A binder for this site on the CpXC domain-containing protein of an unclassified Elusimicrobiota bacterium faces a mixed surface, where hydrophobic side chains on helices and strands lie beside acidic ones. It has to cover the nonpolar patches while accommodating the carboxylates around them. The binder here is a nanobody, and both chains are numbered sequentially, without an antibody numbering scheme. All structures and effects on binding are computed, not measured.

Target sequence: MSFTNYDQVKCPCGHIFEVELYSSINVQQDPELREKILAGELNVVVCPECSMPFYAERFILYLDPSAELIAFVYPALFVSDRPCWEKKMFEDFENAQKELPDFFFKEQKFSYTPVIFFGLDNLVEVLITGEEKTGKKVLSEK

Starting nanobody sequence: DVQLQESGGGLVQAGGSLRLSCAASGSVSKFFTMGWWRQAPGKEREFVARINNDGRTILADSVKGRFTISIDSAENTLALQMNRLKPEDTAVYYCFAFIVERYWGQGTQVTVSS

A model of the two together, with the target as the first chain:
């Protein structure tokens, strides 16, 4: 199931406002969201002060059960502390498996590990190959 | 109320080149992203390329090194330069533009003969 949260975001112009952003995406259930990610449309918002669109960067959990893919997509600037965020990803993944209803994770639970990305466009570079649709294992080198 | 119109499609031999253009009724600088999708008969539409308002581009793996996407601010158009065309590139090519919703052009046919 895909989910949104209300988040406080800051426009490059300096204005701060609240907006609804995707935080979790299941592209098997909501395949139009994969198209939005490819096209650079996901979590793009318009500042109510200056009217300019910008990408509102936040953590995104990307799920494709049919491809056995679970991706943790952190903001691009977090890559400078990659080991910290990799550790956090594994802790959060492990905790989520303990606390979620069995049918959610046990139905999706295969012998696969989460994959980390820094910046949504780095996930896009994997998706544009389409290799996840062929059953190939997705690996992040970034 | 955005209007997009593609041009520059047609018939070309394999190995040839085409340049597609997409004219917008408003300023192209207003969009967060503009780009191209294509759809061959009987297939789902396929992402081709996009360019963001900061100039960053993303191209599908199948067209990297052959296609180039750009914005011509003087002509207020989006362009797709397609080189070394293959029969597999045969499709209707659709321009799109996005602010908070997607706008589509009407499509332009590209046919690549062997």
């Amino acid at each position: 199931m895909s989910f949104t949260n209300y988040d406080q975001v800051k426009c490059p112009c300096g204005h701060i406002f609240e907006v609804e952003l995707y935080s979790s995406i299941n592209v098997q259930q909501d395949p139009e969201l994969r198209e939005k990610i490819l096209a650079g449309e996901l979590n793009v918002v318009v500042c109510p002060e200056c009217s300019m669109p910008f990408y509102a960067e936040r953590f995104i959990l990307y799920l494709d059960p049919s491809a056995e893919l679970i991706a943790f997509v952190y903001p691009a600037l977090f890559v400078s502390d990659r080991p910290c965020w990799e550790k956090k990803m594994f802790e959060d993944f492990e905790n989520a498996q303990k606390e979620l209803p069995d049918f959610f994770f046990k139905e999706q639970k295969f012998s696969y590990t989460p994959v980390i990305f820094f910046g949504l466009d780095n996930l896009v570079e994997v998706l544009i190959t389409g290799e996840e649709k062929t059953g190939k294992k997705v690996l992040s080198e970034k | 109320d955005v209007q997009l119109q593609e041009s520059g499609g047609g018939l070309v031999q394999a190995g040839g080149s085409l340049r597609l253009s997409c004219a917008a009724s408003g300023s192209v600088s207003k969009f967060f992203t503009m780009g191209w999708w294509r759809q061959a008969p009987g297939k789902e539409r396929e992402f081709v390329a996009r360019i963001n308002n900061d100039g960053r581009t993303i191209l599908a793996d199948s067209v990297k090194g052959r296609f180039t996407i750009s914005i011509d601010s003087a002509e207020n158009t989006l362009a797709l330069q397609m080189n070394r065309l293959k029969p597999e590139d045969t499709a209707v090519y659709y321009c799109f533009a996005f602010i908070v919703e997607r706008y589509w052009g009407q499509g332009t046919q590209v046919t690549v003969s062997s």

Each step edits the reference, meaning the best design so far, and is compared with it. The starting nanobody is the first reference.

Step 1 changes Arg102 to Ser in CDR3, and the variant is predicted to associate far less readily than the reference. The arginine forms salt bridges with the target's Glu35 and Glu41, and the variant cannot be placed on the target reliably. Losing those pairings may contribute, although this does not establish that the position needs a positive charge.

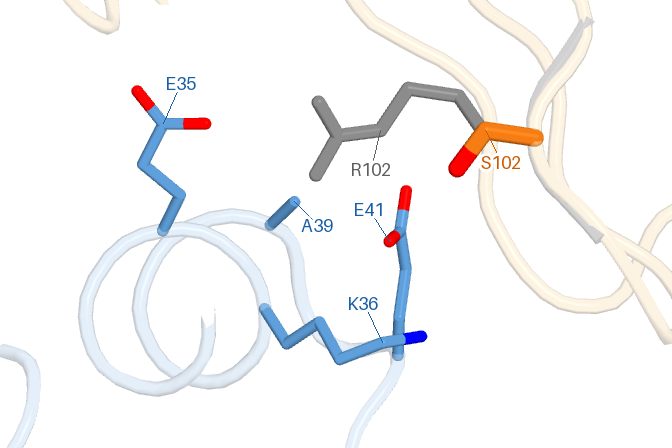
Arg102 to Ser, overlaid on the reference pose near target Glu35 and Glu41, with the old side chain gray, the new one orange and target residues blue. Dashes in these pictures mark polar contacts in a single prediction; some don't hold up in repeat predictions, and the text doesn't count them.

Step 2 combines Arg50 to Ile with Arg56 to Glu, both in CDR2, and appears to compromise predicted binding severely. Arg50 hydrogen-bonds to the backbone of target Leu38, rests against Ala39 and Gly40, and pairs with Asp121, while Arg56 pairs with Asp121 and Glu125. No dependable complex emerges for the variant. Removing positive charge and adding a carboxylate beside an acidic helix is plausibly costly, but the two edits cannot be separated here.

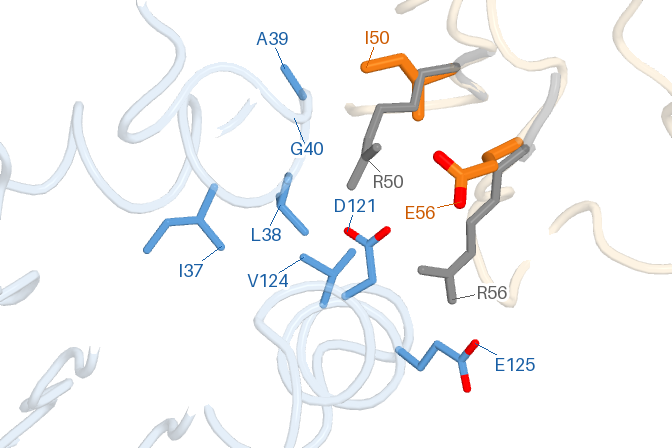
Arg50 to Ile and Arg56 to Glu, overlaid on the reference pose near target Leu38, Asp121 and Glu125.

Step 3, Arg50 to Asn alone, strongly disfavors binding in the model and leaves the binding geometry uncertain. Asparagine can donate hydrogen bonds, but it is neutral and probably too short to span the target's Leu38 backbone and Asp121 as arginine does.

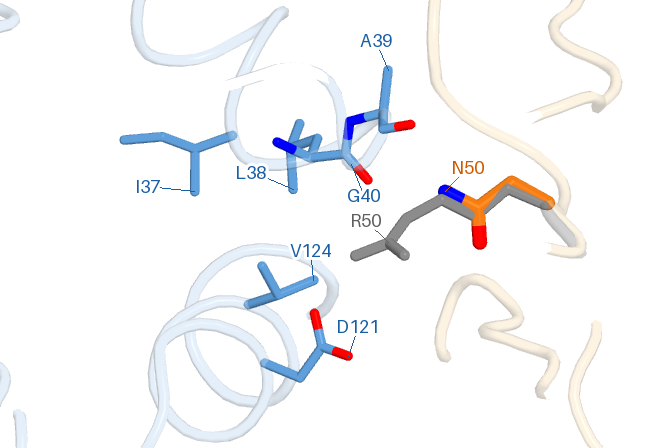
Arg50 to Asn, overlaid on the reference pose near target Leu38, Ala39 and Asp121.

Step 4 changes Phe96 to Met in CDR3, and the binder is predicted to be much looser than the reference. The phenyl ring lies against target Ala39, and no reliable arrangement is found with methionine. Both side chains are hydrophobic, so the ring's flat, rigid shape may be what matters, either at the interface or in supporting the loop.

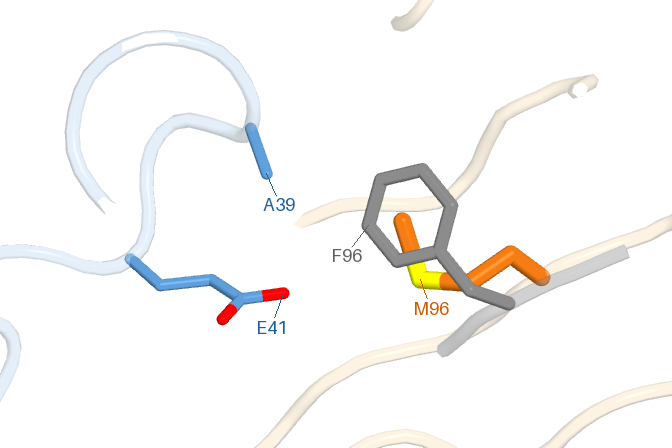
Phe96 to Met, shown with target Ala39 and Glu41.

In step 5, bearing Ile58 to Asn in CDR2, the binder is expected to hold the target far less strongly. Ile58 makes a nonpolar contact with target Ile128, whereas the variant's placement is unresolved. A polar amide is presumably a poor partner for this aliphatic patch, since it would shed water without gaining hydrogen bonds in return.

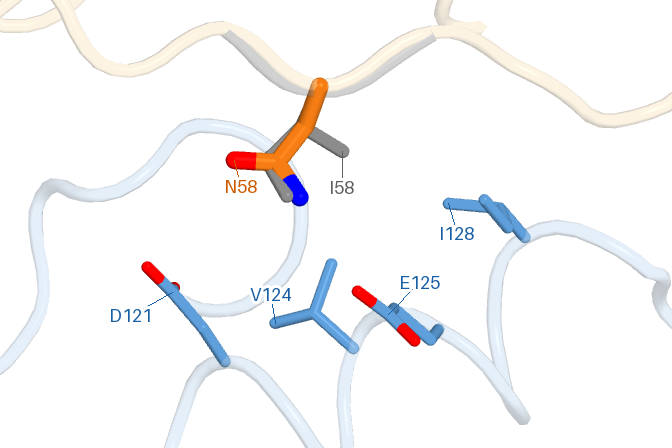
Ile58 to Asn, overlaid on the reference pose near target Val124 and Ile128.

For step 6, Asn52 to Arg in CDR2, predicted binding is up. Old and new side chains alike only graze target Asp121, but the binder's Ile58 gains contact with Asp121 and Val124. Extra positive charge near the acidic helix and a closer fit of CDR2 are both possible explanations. The edit is carried into the reference.

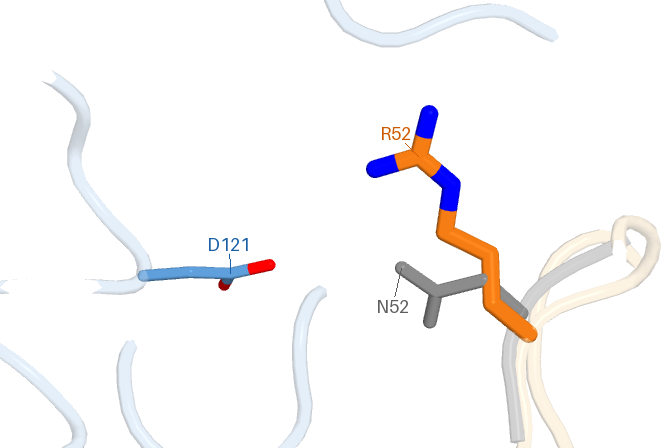
Asn52 to Arg, shown with target Asp121.

Step 7 pairs Ile58 to Val with Phe96 to Tyr, giving a variant predicted to associate much less readily. In the reference, Ile58 covers target Asp121, Val124 and Ile128, and Phe96 meets Ala39. The edits remove a methylene from one contact and add a hydroxyl to the other. With no trustworthy model of the complex, this step cannot assign the loss to either.

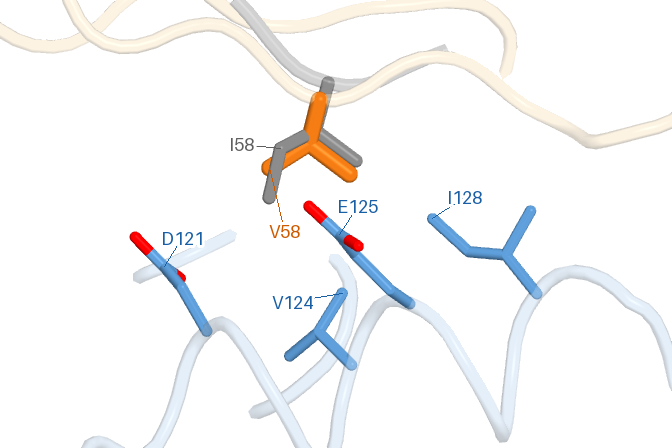
Ile58 to Val, shown with target Asp121, Val124, Glu125 and Ile128.

Step 8, Arg50 to Lys, appears to weaken predicted binding sharply, and the variant has no well-defined position on the target. Lysine keeps the charge and much of the length, so charge alone seems insufficient. The broad guanidinium group is probably better able to serve the target's Asp121 and the backbone around Leu38 together.

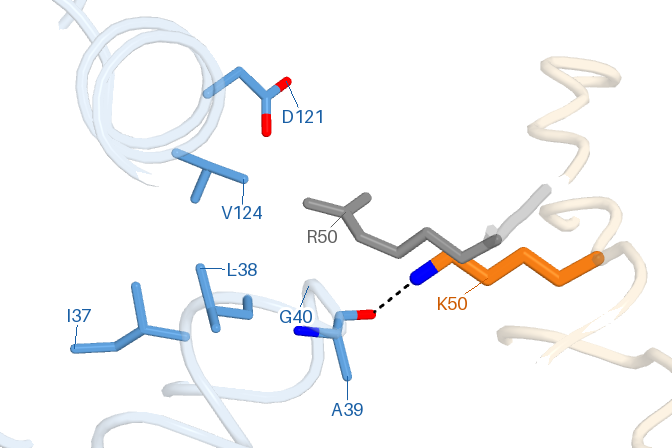
Arg50 to Lys, shown with target Leu38, Ala39, Gly40 and Asp121.

Step 9, Val100 to Asp in CDR3, favors binding in the model. Valine sits against target Val46, aspartate only brushes it, and the binder's Arg102 gains close contact with Glu35. Trading a hydrophobic contact for a carboxylate is not an obvious gain, and the contacts do not really explain it. Asp100 joins Arg52 in the reference.

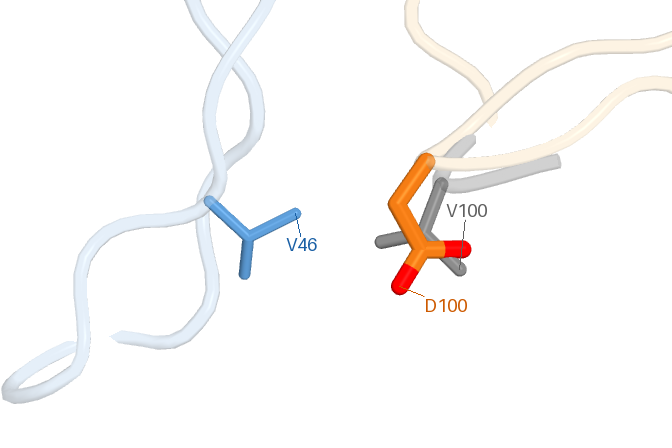
Val100 to Asp, shown with target Val46.

Step 10 combines Arg56 to Asn with Phe96 to Tyr, and the binder is predicted to be looser than the reference. Asn56 gives up the salt bridge to target Asp121 and hardly reaches that residue, while Tyr96 hydrogen-bonds to the Ala39 backbone. Elsewhere, the binder's Asp100 settles against Val46, but its framework Arg45 loses a salt bridge to Glu35, Arg50 leaves Gly40, and Ile58 leaves Asp121. The new hydrogen bond seems not to repay these losses, though neither edit is isolated.

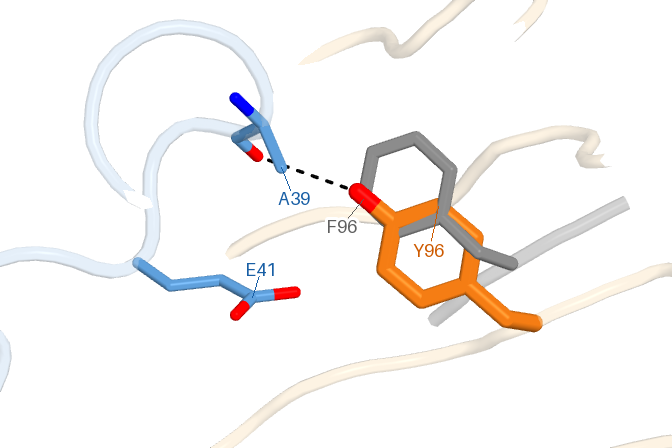
Phe96 to Tyr, shown with target Ala39 and Glu41.

In step 11, with Phe32 to Tyr in CDR1, the binder is expected to hold the target with about unchanged strength. The ring still covers target Val44, Pro53 and Phe54, although it loses Tyr55, and the binder's Arg102 loses its close contact with Glu35. Keeping an aromatic face on this patch appears to be enough, with no evident benefit from the hydroxyl. The reference retains Phe32.

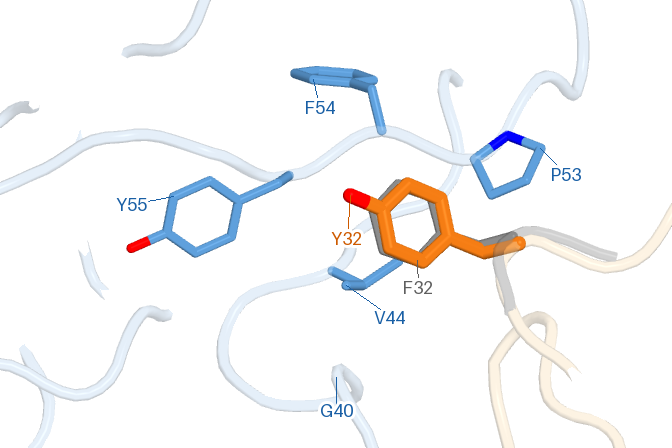
Phe32 to Tyr, shown with target Val44, Pro53, Phe54 and Tyr55.

For step 12, Arg52 to Lys together with Ile99 to Asn in CDR3, predicted binding rises. In the current reference Arg52 forms a salt bridge with target Asp121, and lysine preserves it. Ile99 only skims Val44, Val46 and Pro53, whereas Asn99 rests on Pro53.

The surrounding contacts also shift. The binder's Thr33 gains a hydrogen bond to the Ala39 backbone, Asp100 meets Val46, and Ile58 trades Asp121 for Glu125, while Arg50 loses both Gly40 and its hydrogen bond to Leu38. The gain may come from this overall reseating and cannot be credited to one edit. Both edits enter the reference.

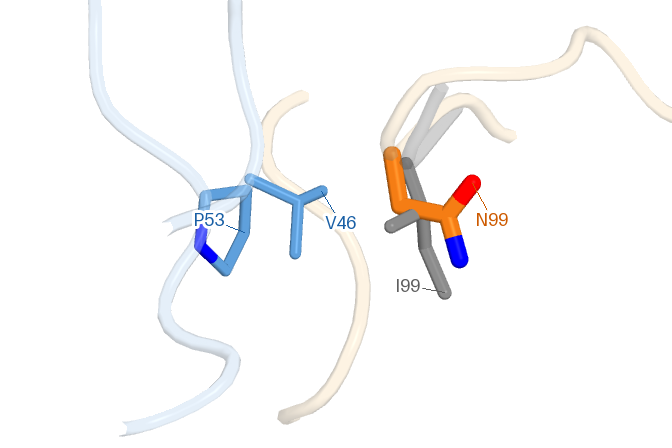
Ile99 to Asn, shown with target Val46 and Pro53.

Step 13 changes Thr33 to Met in CDR1, and the variant is predicted to associate far less readily. Methionine spreads across target Ala39, Gly40 and Glu41 but gives up the hydrogen bond to the Ala39 backbone. The binder's Arg50 regains its bond to Leu38 and Ile58 returns to Asp121, yet nonpolar contacts are lost between framework Phe47 and Leu38, Ile58 and Ile128, and Phe96 and Ala39. The longer side chain probably pushes these surfaces apart.

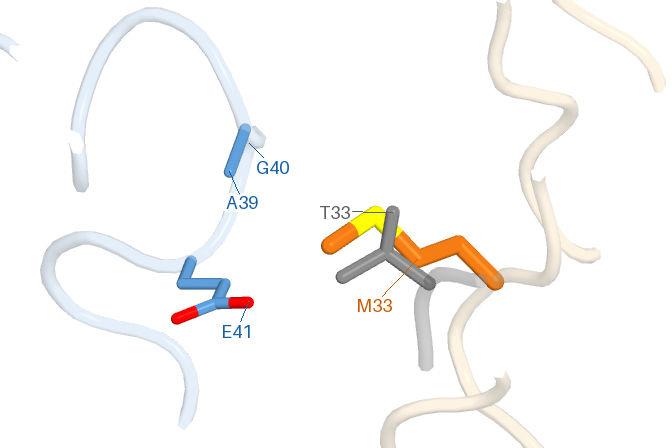
Thr33 to Met, shown with target Ala39, Gly40 and Glu41.

Step 14, Arg102 to Thr, appears roughly neutral for predicted binding, and the reference keeps arginine. By now Arg102 pairs only with target Glu41, and threonine replaces that salt bridge with a hydrogen bond and close contact. The binder's Thr33 also reaches Gly40, and Arg50 recovers its bond to the Leu38 backbone. A charge is therefore not essential here. The contrast with serine in step 1 could reflect threonine's methyl group or the edits acquired in between.

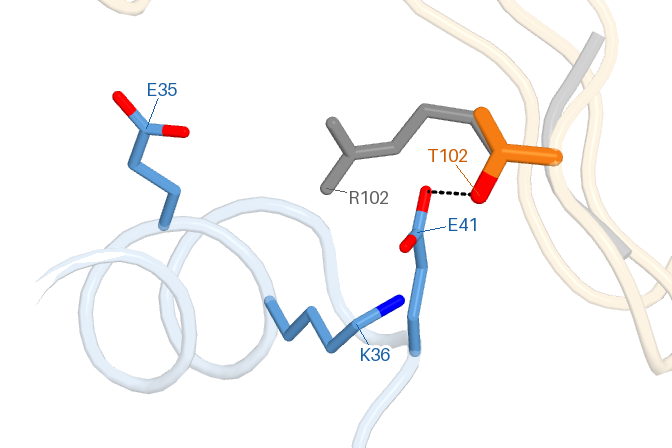
Arg102 to Thr, shown with target Glu35, Lys36 and Glu41.

Step 15, Ile58 to Val alone, is about binding-neutral in the model, and isoleucine stays. Valine loses target Glu125 but keeps Val124 and Ile128, suggesting that the hydrophobic contacts are the important ones. This points toward Tyr96, or the combination, as the cause of the loss in step 7, although the reference has changed since then.

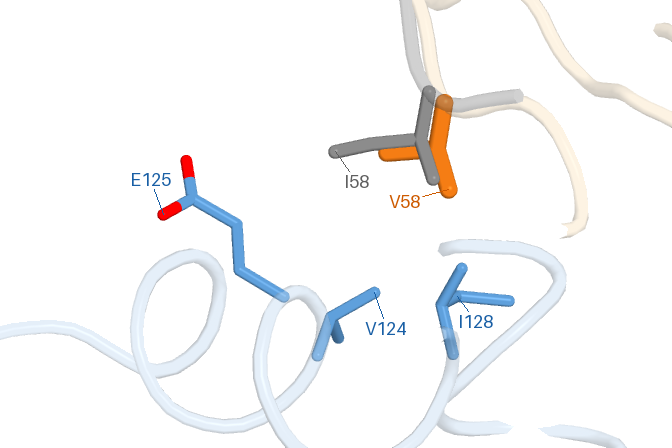
Ile58 to Val, shown with target Val124, Glu125 and Ile128.

Step 16 changes Phe32 to Glu, and the binder is predicted to be much looser than the reference. The ring that covers target Val44, Pro53, Phe54 and Tyr55 is gone, and the complex can no longer be modelled with confidence. Unlike tyrosine, glutamate offers no aromatic face, and it would bring a charge onto a largely nonpolar patch.

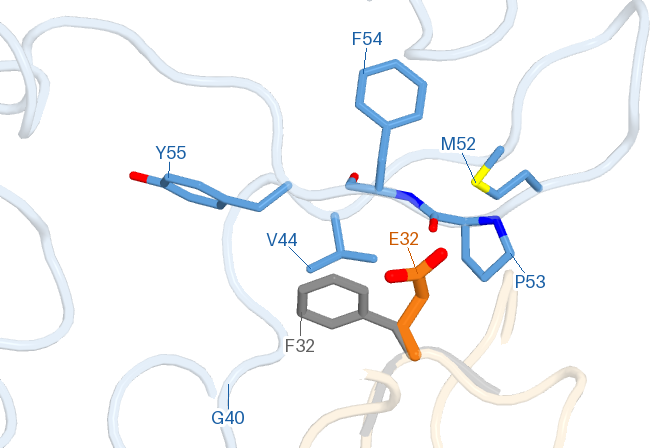
Phe32 to Glu, overlaid on the reference pose near target Val44, Pro53, Phe54 and Tyr55.

The best design overall is the one from step 12, which differs from the start by Asn52 to Lys, Ile99 to Asn and Val100 to Asp. It is predicted to bind far better than the starting nanobody, and its interface is modelled with confidence.

Final nanobody sequence: DVQLQESGGGLVQAGGSLRLSCAASGSVSKFFTMGWWRQAPGKEREFVARIKNDGRTILADSVKGRFTISIDSAENTLALQMNRLKPEDTAVYYCFAFNDERYWGQGTQVTVSS

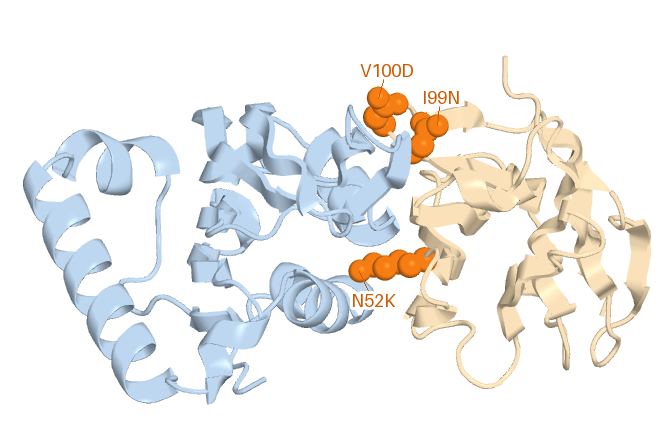
The whole final complex, with the target pale blue, the binder pale orange and the side chains that differ from the start as orange spheres.

For this target, the predictions favor an aromatic ring at binder position 32 over the target's Val44, Pro53 and Phe54, phenylalanine at 96 against Ala39, and a branched aliphatic side chain at 58 against Val124 and Ile128. Facing Asp121, they favor arginine specifically at 50 and a basic residue at 52. Arg56 is prudent to keep, though it is never edited alone and makes no clear contact in the final model. Position 33 suits a small hydrogen-bonding residue next to the Ala39 backbone, and 102 accepts arginine or threonine opposite Glu41. Polar residues are accommodated at 99 and 100, beside Pro53 and Val46. The binder's Trp37, Arg45, Phe47, Asp61 and Phe98 complete the interface but remain untested.

The predictions argue against a carboxylate at 32, a long side chain at 33, a polar amide at 58 and any of the tested replacements for Arg50. Methionine at 96 and serine at 102 also fare poorly, as do both combinations containing Tyr96.